Side-chain swaps in a minibinder against the beta-barrel assembly-enhancing protease

A phenylalanine sat in the middle of this site on the bacterial beta-barrel assembly-enhancing protease, on a largely helical surface with charged residues around its rim. An 89-residue minibinder lay across it. The structures were computed, as was the direction of every change in binding, and no measurement confirmed them.

Target sequence: MSESTRRQKLEQMLAQEPDDPFLQYALAIECAAQGDTPTALDWFEKLTREHPDYIPAYYQYGKLLLQLGHQREAEQVLQRGIREAHRAGELHAAEEMEALLTGLA

Starting binder sequence: GKTLMELAKEILEKAEKLAKEFSELAEKVNTPKAKQAAELKEQLVEVLREVIEEEEDPEFVYKYAKAFEPVYPEKWKRDIEELKEELKQ

Predicted complex (target, then binder):
């Protein structure tokens, strides 16, 4: 009997709670770590569209896009994340995303 | 100051306490719905514990735990209060 991977566990939980932003986030991270970049990007896109106030998504989504060399997309995601972080009073999150953007200049 | 790993472990400890409290109440309520909700909370705690134990990058671990924190601890406190109200009937 094979043991469930963390990705498989997250997929099973997400089937029970399909709108849960942490499960979507964690699954995107696990997909990216496995090299399944298309699936990771799809989850991050859905996550930021359906949970725009879920600040953690923007940093990771933007970081992945930077790693892929998708600078224009990364800038758009990070700028949106900075706006949402300021709306929520999450100043540390905004500063971290600003640092990623500064590295682009 | 606390290390990033210590901060992540604090989030885990808070989540473990809440999930355990919810599970104890769910056993008293003894409905399939309450037990299923308890199992999901325990599975979420297990995922966070695995990340803290298995992943080597403290910043990755900390950001994973910080992604958990805005979703669950306050919601789980409300879920606990709801079960307590069900028991009072």
């Amino acid at each position: 009997m094979s043991e469930s991977t963390r990705r498989q566990k997250l997929e099973q939980m997400l089937a029970q709670e399909p709108d849960d932003p942490f499960l979507q986030y964690a699954l995107a991270i696990e997909c990216a770590a496995q090299g399944d970049t298309p699936t990771a990007l799809d989850w991050f896109e859905k996550l930021t569209r359906e949970h725009p106030d879920y600040i953690p998504a923007y940093y990771q989504y933007g970081k992945l896009l930077l790693q892929l060399g998708h600078q224009r997309e990364a800038e758009q995601v990070l700028q949106r994340g900075i706006r949402e972080a300021h709306r929520a009073g999450e100043l540390h999150a905004a500063e971290e995303m600003e640092a990623l953007l500064t590295g682009l200049a | 100051g606390k290390t990033l790993m210590e901060l992540a472990k604090e989030i885990l400890e808070k989540a473990e306490k809440l999930a355990k409290e919810f599970s104890e109440l769910a056993e008293k309520v003894n409905t399939p719905k309450a037990k299923q909700a308890a199992e999901l909370k325990e599975q979420l705690v297990e995922v966070l514990r695995e990340v803290i134990e298995e992943e080597e990058d403290p910043e990755f671990v900390y950001k994973y735990a910080k992604a958990f924190e805005p979703v669950y601890p306050e919601k789980w406190k409300r879920d606990i209060e709801e079960l307590k109200e069900e028991l009072k009937q």

That phenylalanine, the target's Phe22, was surrounded by the binder's Leu44, Tyr64, Ala67, Phe68, Val71 and Tyr72. Binder helix 2 ran past the target's Arg6, Lys9 and Met13, while helix 3 reached its Tyr54 and Glu96. Each design was built on and compared with the reference, the best binder so far, and its swaps were carried forward only if it became the new reference.

The first design changed glutamine 36 to histidine and alanine 67 to aspartate. Gln36, on helix 2, had hydrogen-bonded to the target's Gln16; Ala67, on helix 3, had nestled against Phe22, Tyr25 and Pro56, with a backbone hydrogen bond to Tyr54. Predicted affinity decreased sharply. His36 bonded to the target's Glu17 and Asp67 to Tyr25, but Asp67 lost Phe22 and Tyr54. Burying a charge in this nonpolar spot was probably costly.

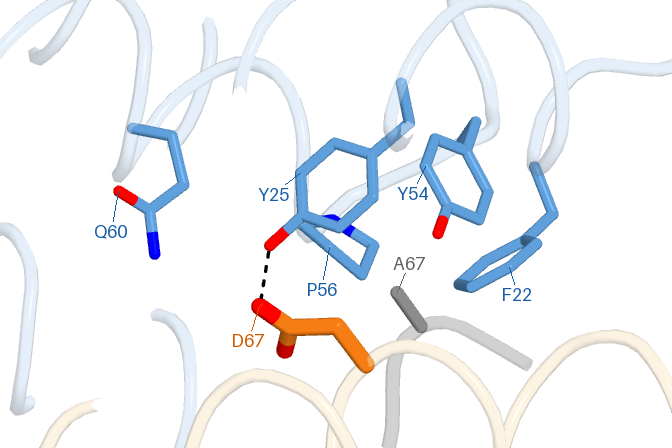
Alanine 67 to aspartate beside the target's Phe22, Tyr25 and Pro56, with the old side chain gray, the new one orange and target residues blue. Each close-up shows one of several predicted models, with close polar atoms joined by dashes; some don't hold up in repeat predictions, and the text doesn't count them.

Next came valine 51 to threonine, at a contact with the target's Arg6, and alanine 67 to isoleucine, beside its Phe22 and Pro56. The pair was predicted to be severely damaging. Thr51 only grazed Arg6, and Ile67 met the target's Tyr25, Ala26 and Ile29 as the whole binder shifted. The displacement suggested too little room for a branched side chain at position 67.

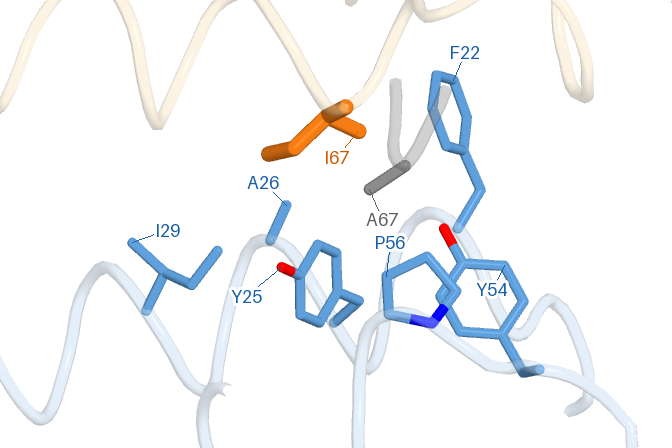
Alanine 67 to isoleucine, with the target's Phe22, Tyr25, Ala26 and Ile29.

Leucine 44 to isoleucine was paired with tyrosine 64 to leucine. Both old residues had touched the target's Phe22, with Leu44 also reaching Met13 and Leu23, and Tyr64 reaching Ala26. Predicted affinity was about the same. Ile44 retained only Phe22, while Leu64 lay against Phe22 and Tyr25, so other hydrophobic shapes apparently sufficed.

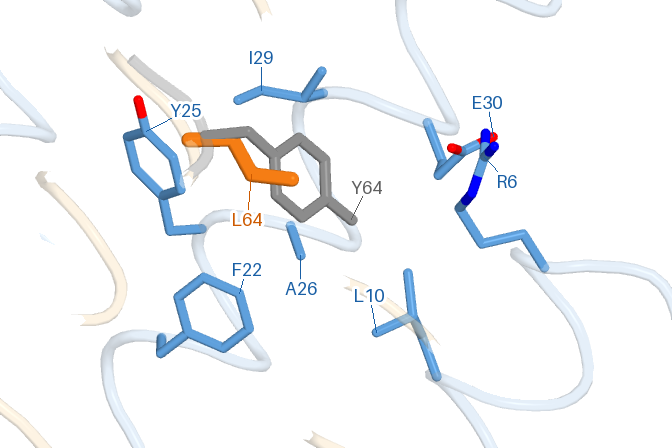
Tyrosine 64 to leucine near the target's Phe22, Tyr25 and Ala26.

Another design swapped phenylalanine 68 to tryptophan and tyrosine 72 to phenylalanine. Both rings had rested on the target's Phe22, and Tyr72 had hydrogen-bonded to its Asp20. These swaps were expected to reduce affinity greatly. Trp68 still met Phe22, but Phe72 made no lasting contact, and the binder's Ala67 also lost Phe22. The missing hydroxyl, crowding by tryptophan, or both could have been responsible.

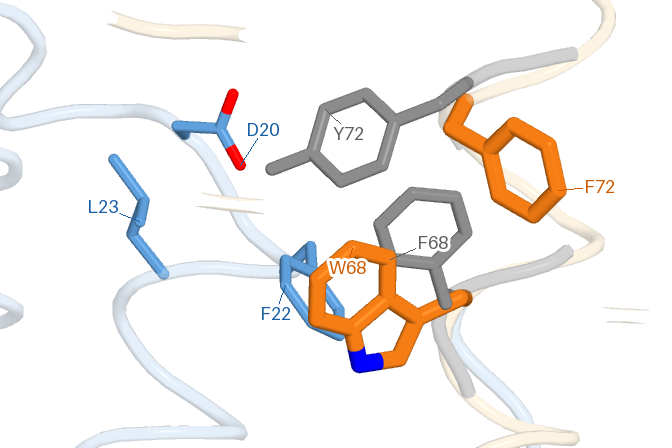
Tyrosine 72 to phenylalanine and phenylalanine 68 to tryptophan, with the target's Asp20, Phe22 and Leu23.

Glutamate 46 to methionine came with tyrosine 64 to phenylalanine. Glu46 had formed a salt bridge with the target's Lys9, and Tyr64 had covered Phe22 and Ala26. Predicted affinity increased, and this design became the reference. Met46 had no stable partner and Phe64 kept the same neighbors, so the contacts did not explain the gain. Shedding a hydroxyl may have suited the nonpolar surroundings.

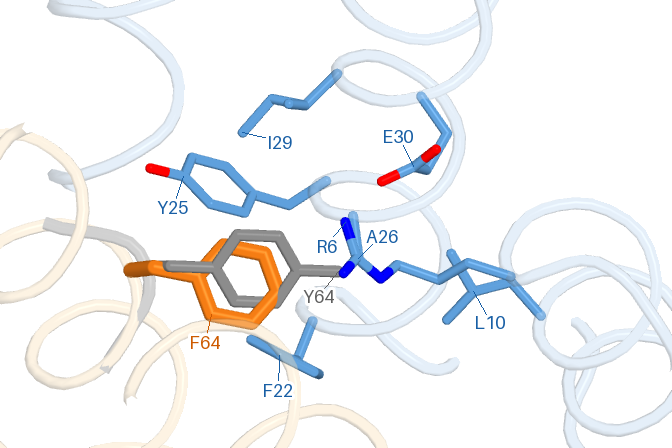
Tyrosine 64 to phenylalanine over the target's Phe22, Tyr25 and Ala26.

On that background, helix 3 received glutamate 59 to aspartate and proline 70 to arginine. Glu59 had made no consistent contact, and Pro70 had only brushed the target's Tyr54. The combination was predicted to be advantageous and became the reference, keeping Met46 and Phe64. Arg70 stretched along the target's Tyr54, Ile55 and Pro56 and formed a salt bridge with Glu90, whereas Asp59 sat near the similarly charged Glu96. The new contacts may have helped, as may removing a proline, which tends to strain a helix.

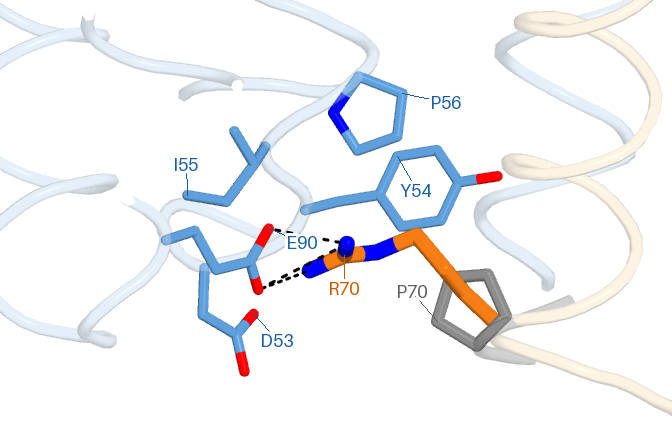
Proline 70 to arginine beside the target's Tyr54, Ile55, Pro56 and Glu90.

The following design returned methionine 46 to glutamate and changed arginine 70 to alanine. Met46 had scarcely reached the target's Lys9; Arg70 had spanned its Tyr54 patch and Glu90. Predicted affinity held roughly level. Glu46 regained its salt bridge, while Ala70 merely skimmed Tyr54 and Pro56. Unless these effects canceled, neither methionine nor arginine was essential to the earlier gains.

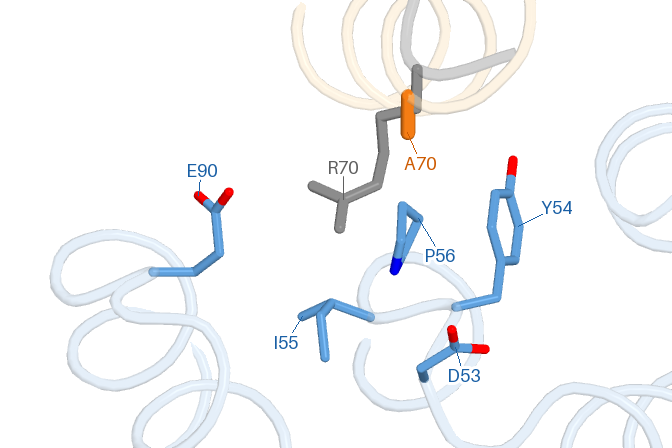
Arginine 70 to alanine, with the target's Tyr54, Pro56 and Glu90.

Leucine 44 to isoleucine reappeared with glutamate 50 to aspartate. Leu44 had contacted the target's Met13, Phe22 and Leu23, and Glu50 had bridged Arg6 and Lys9. The swaps were predicted to be tolerated, without gain. Both new residues made only glancing contacts, but the binder's Val47 picked up Met13, perhaps compensating.

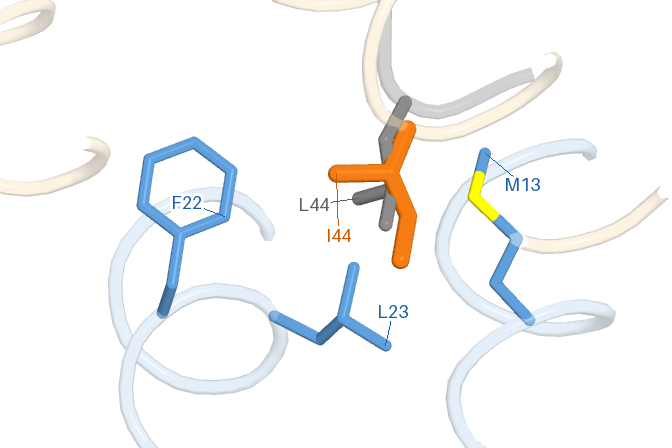
Leucine 44 to isoleucine among the target's Met13, Phe22 and Leu23.

Leucine 40 to histidine was combined with tyrosine 72 to phenylalanine. Leu40, on helix 2, had lain against the target's Met13 and Glu17, and Tyr72 against Asp20 and Phe22. Predicted affinity was lower. His40 kept its neighbors and hydrogen-bonded to the target's Gln16, which lost its bond to the binder's Gln36. Phe72 again disengaged, suggesting that the hydroxyl had anchored the ring.

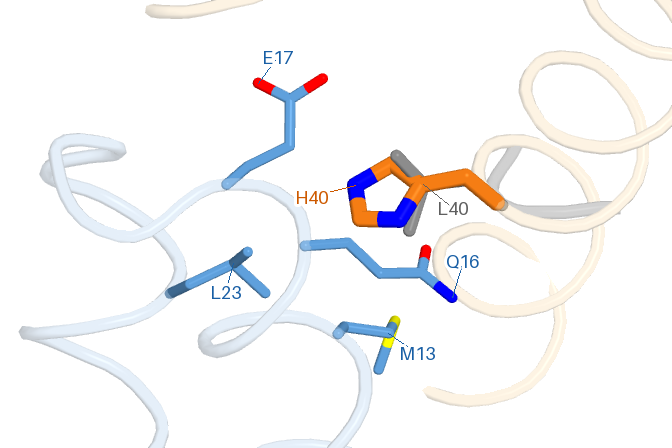
Leucine 40 to histidine near the target's Met13, Gln16 and Glu17.

Glutamate 54 to aspartate and phenylalanine 68 to histidine came at a salt bridge with the target's Arg6 and a contact with its Phe22, respectively. Predicted affinity was essentially unchanged. Both interactions survived, presumably because aspartate kept the charge and histidine offered a compact, flat ring.

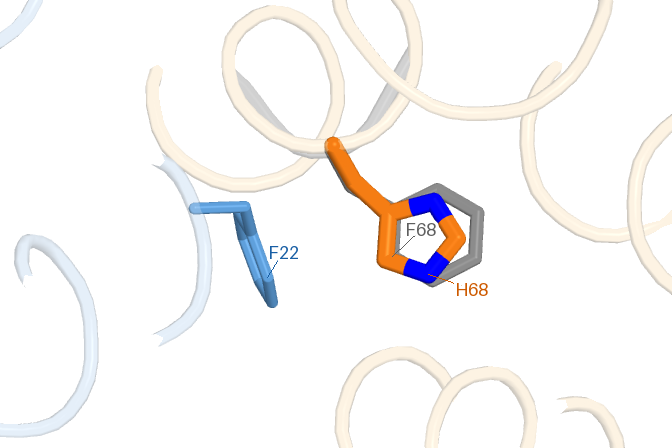
Phenylalanine 68 to histidine against the target's Phe22.

Glutamate 50 to arginine and arginine 70 to leucine each replaced a salt-bridging residue, the former facing the target's Arg6 and Lys9, the latter Glu90. There was little change in predicted affinity. Arg50 hardly met Arg6, while Leu70 rested on the target's Tyr54 and Pro56. These bridges probably contributed little, as is common for exposed charge pairs.

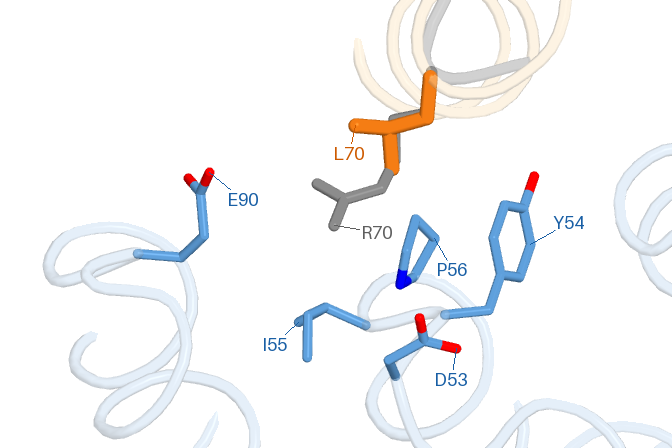
Arginine 70 to leucine beside the target's Tyr54, Pro56 and Glu90.

Within helix 2, glutamine 43 to tyrosine altered a contact with the target's Met13, and glutamate 50 to proline replaced a partner of Arg6 and Lys9. This design was expected to hurt binding. Tyr43 stayed on Met13, but Pro50 had no regular partner, and the binder's Glu54 lost its bridge to Arg6. Proline plausibly distorted the helix.

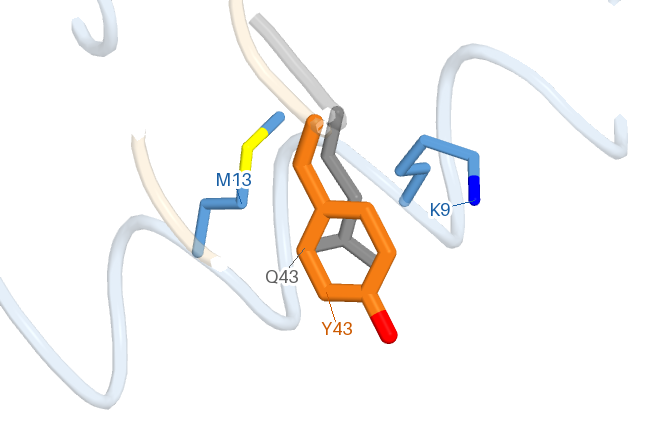
Glutamine 43 to tyrosine, with the target's Lys9 and Met13.

Then came glutamine 36 to tyrosine and lysine 63 to tyrosine. Gln36 had bonded to the target's Gln16; Lys63, on helix 3, had leaned on Tyr59 and paired with Glu96. Predicted affinity decreased. Tyr36 touched Gln16, and Tyr63 hydrogen-bonded to the target's His92 and Glu96 but left Tyr59. Those bonds may have been a poor substitute for lysine's charge.

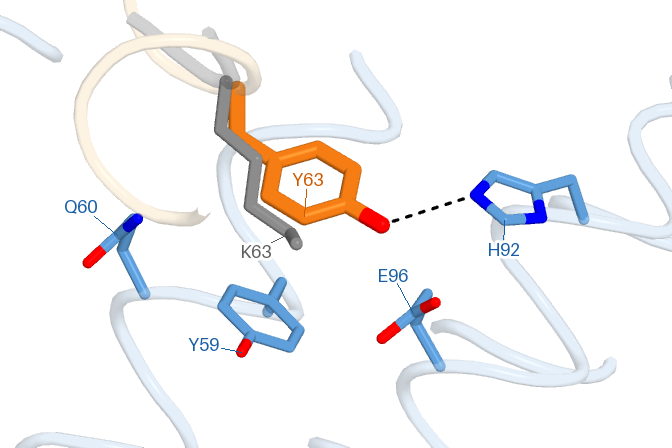
Lysine 63 to tyrosine near the target's Tyr59, His92 and Glu96.

Glutamine 36 to phenylalanine and glutamate 50 to leucine replaced polar partners of the target's Gln16 and of its Arg6 and Lys9. The pair was expected to reduce affinity. Neither new residue engaged the target steadily, probably because these polar edges offered little to hydrophobic side chains.

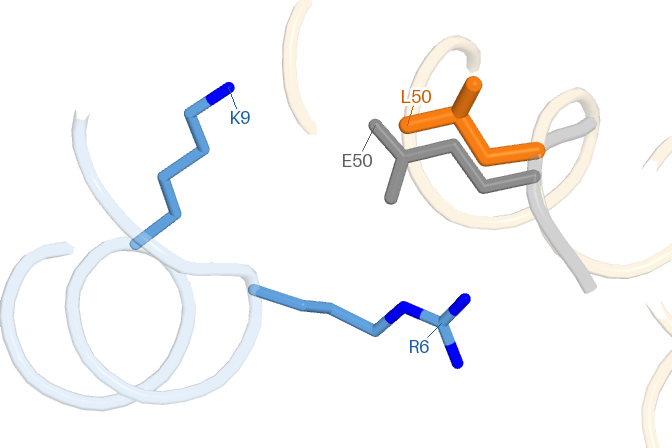
Glutamate 50 to leucine, with the target's Arg6 and Lys9.

Glutamate 50 to aspartate accompanied glutamate 54 to glutamine. Both glutamates had paired with the target's Arg6, and Glu50 also with Lys9. Predicted affinity stayed similar. Gln54 only brushed Arg6, but Asp50 bridged to it and the binder's Val51 settled against it, which apparently sufficed.

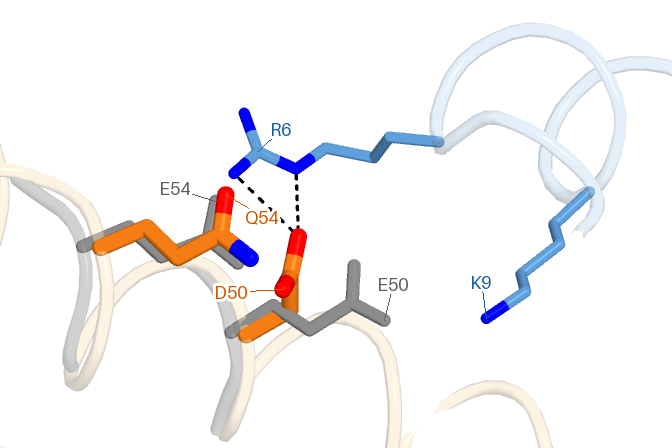
Glutamate 50 to aspartate and glutamate 54 to glutamine beside the target's Arg6 and Lys9.

Lysine 63 to valine was joined by tyrosine 72 to histidine. Lys63 had met the target's Tyr59 and Glu96, and Tyr72 its Asp20 and Phe22. The design was predicted to be damaging. His72 preserved the Asp20 hydrogen bond and Phe22 contact, whereas Val63 only grazed the target's Tyr25 and Gln60, making the loss of lysine the likelier cause.

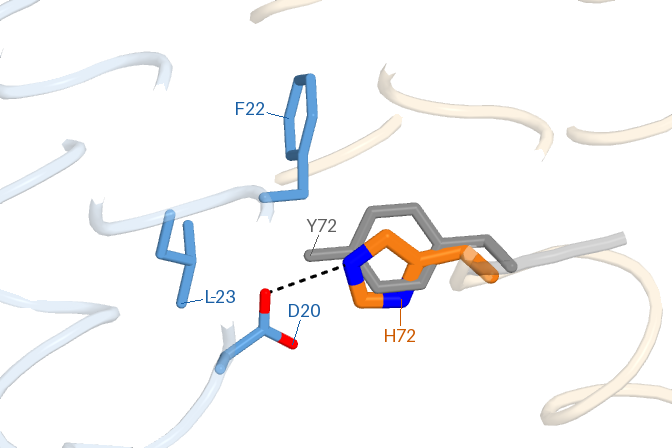
Tyrosine 72 to histidine near the target's Asp20 and Phe22.

Leucine 40 to phenylalanine, beside the target's Met13 and Glu17, came with valine 51 to glutamate, at a faint contact with Arg6. Predicted affinity scarcely moved. Phe40 additionally reached the target's Gln16 and Leu23, and Glu51 bridged to Arg6, but the binder's Gln36 lost its hydrogen bond, possibly offsetting them.

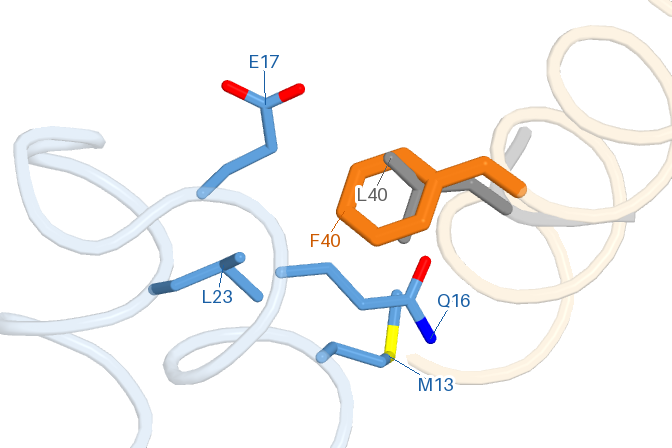
Leucine 40 to phenylalanine among the target's Met13, Gln16, Glu17 and Leu23.

Glutamine 36 to arginine was paired with proline 73 to lysine. Gln36 had bonded to the target's Gln16, while Pro73 had no lasting contact. The swaps were predicted to be tolerated but brought no gain. Arg36 skimmed Gln16, Lys73 stayed unengaged, and the binder's Arg70 bonded to the backbone of the target's Asp53. The Gln16 bond thus appeared dispensable.

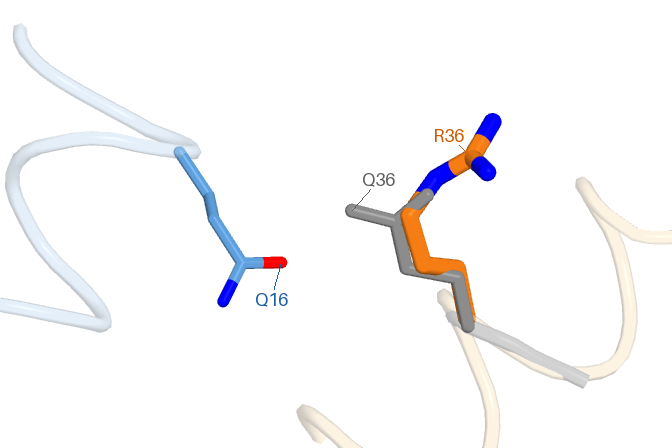
Glutamine 36 to arginine beside the target's Gln16.

The best design carried glutamate 46 to methionine, glutamate 59 to aspartate, tyrosine 64 to phenylalanine and proline 70 to arginine. Its predicted affinity was far higher than the starting binder's, and its interface was modelled with confidence.

Final binder sequence: GKTLMELAKEILEKAEKLAKEFSELAEKVNTPKAKQAAELKEQLVMVLREVIEEEEDPDFVYKFAKAFERVYPEKWKRDIEELKEELKQ

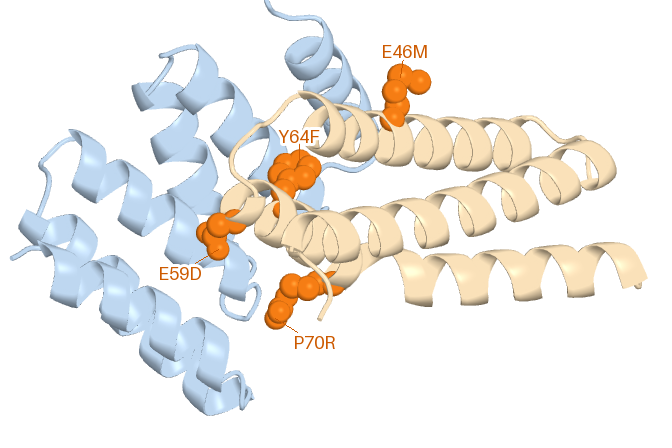
The final complex, with the target pale blue, the binder pale orange and side chains that differ from the start as orange spheres.

The predictions favored a largely hydrophobic enclosure of the target's Phe22: leucine or isoleucine at binder position 44, phenylalanine at 64, alanine at 67, a compact ring at 68 and the unvaried Val71. Around it they favored Tyr72 bonded to the target's Asp20, Lys63 paired with its Glu96, and a helix-friendly residue at 70. Since swaps always came in pairs, these assignments remained inferences. The edge facing the target's Arg6 and Lys9 accepted varied polar residues. The changes to avoid were charge or bulk at 67, loss of the hydrogen bond at 72 or the charge at 63, aromatic rings at 36, proline or leucine at 50, and possibly tryptophan at 68.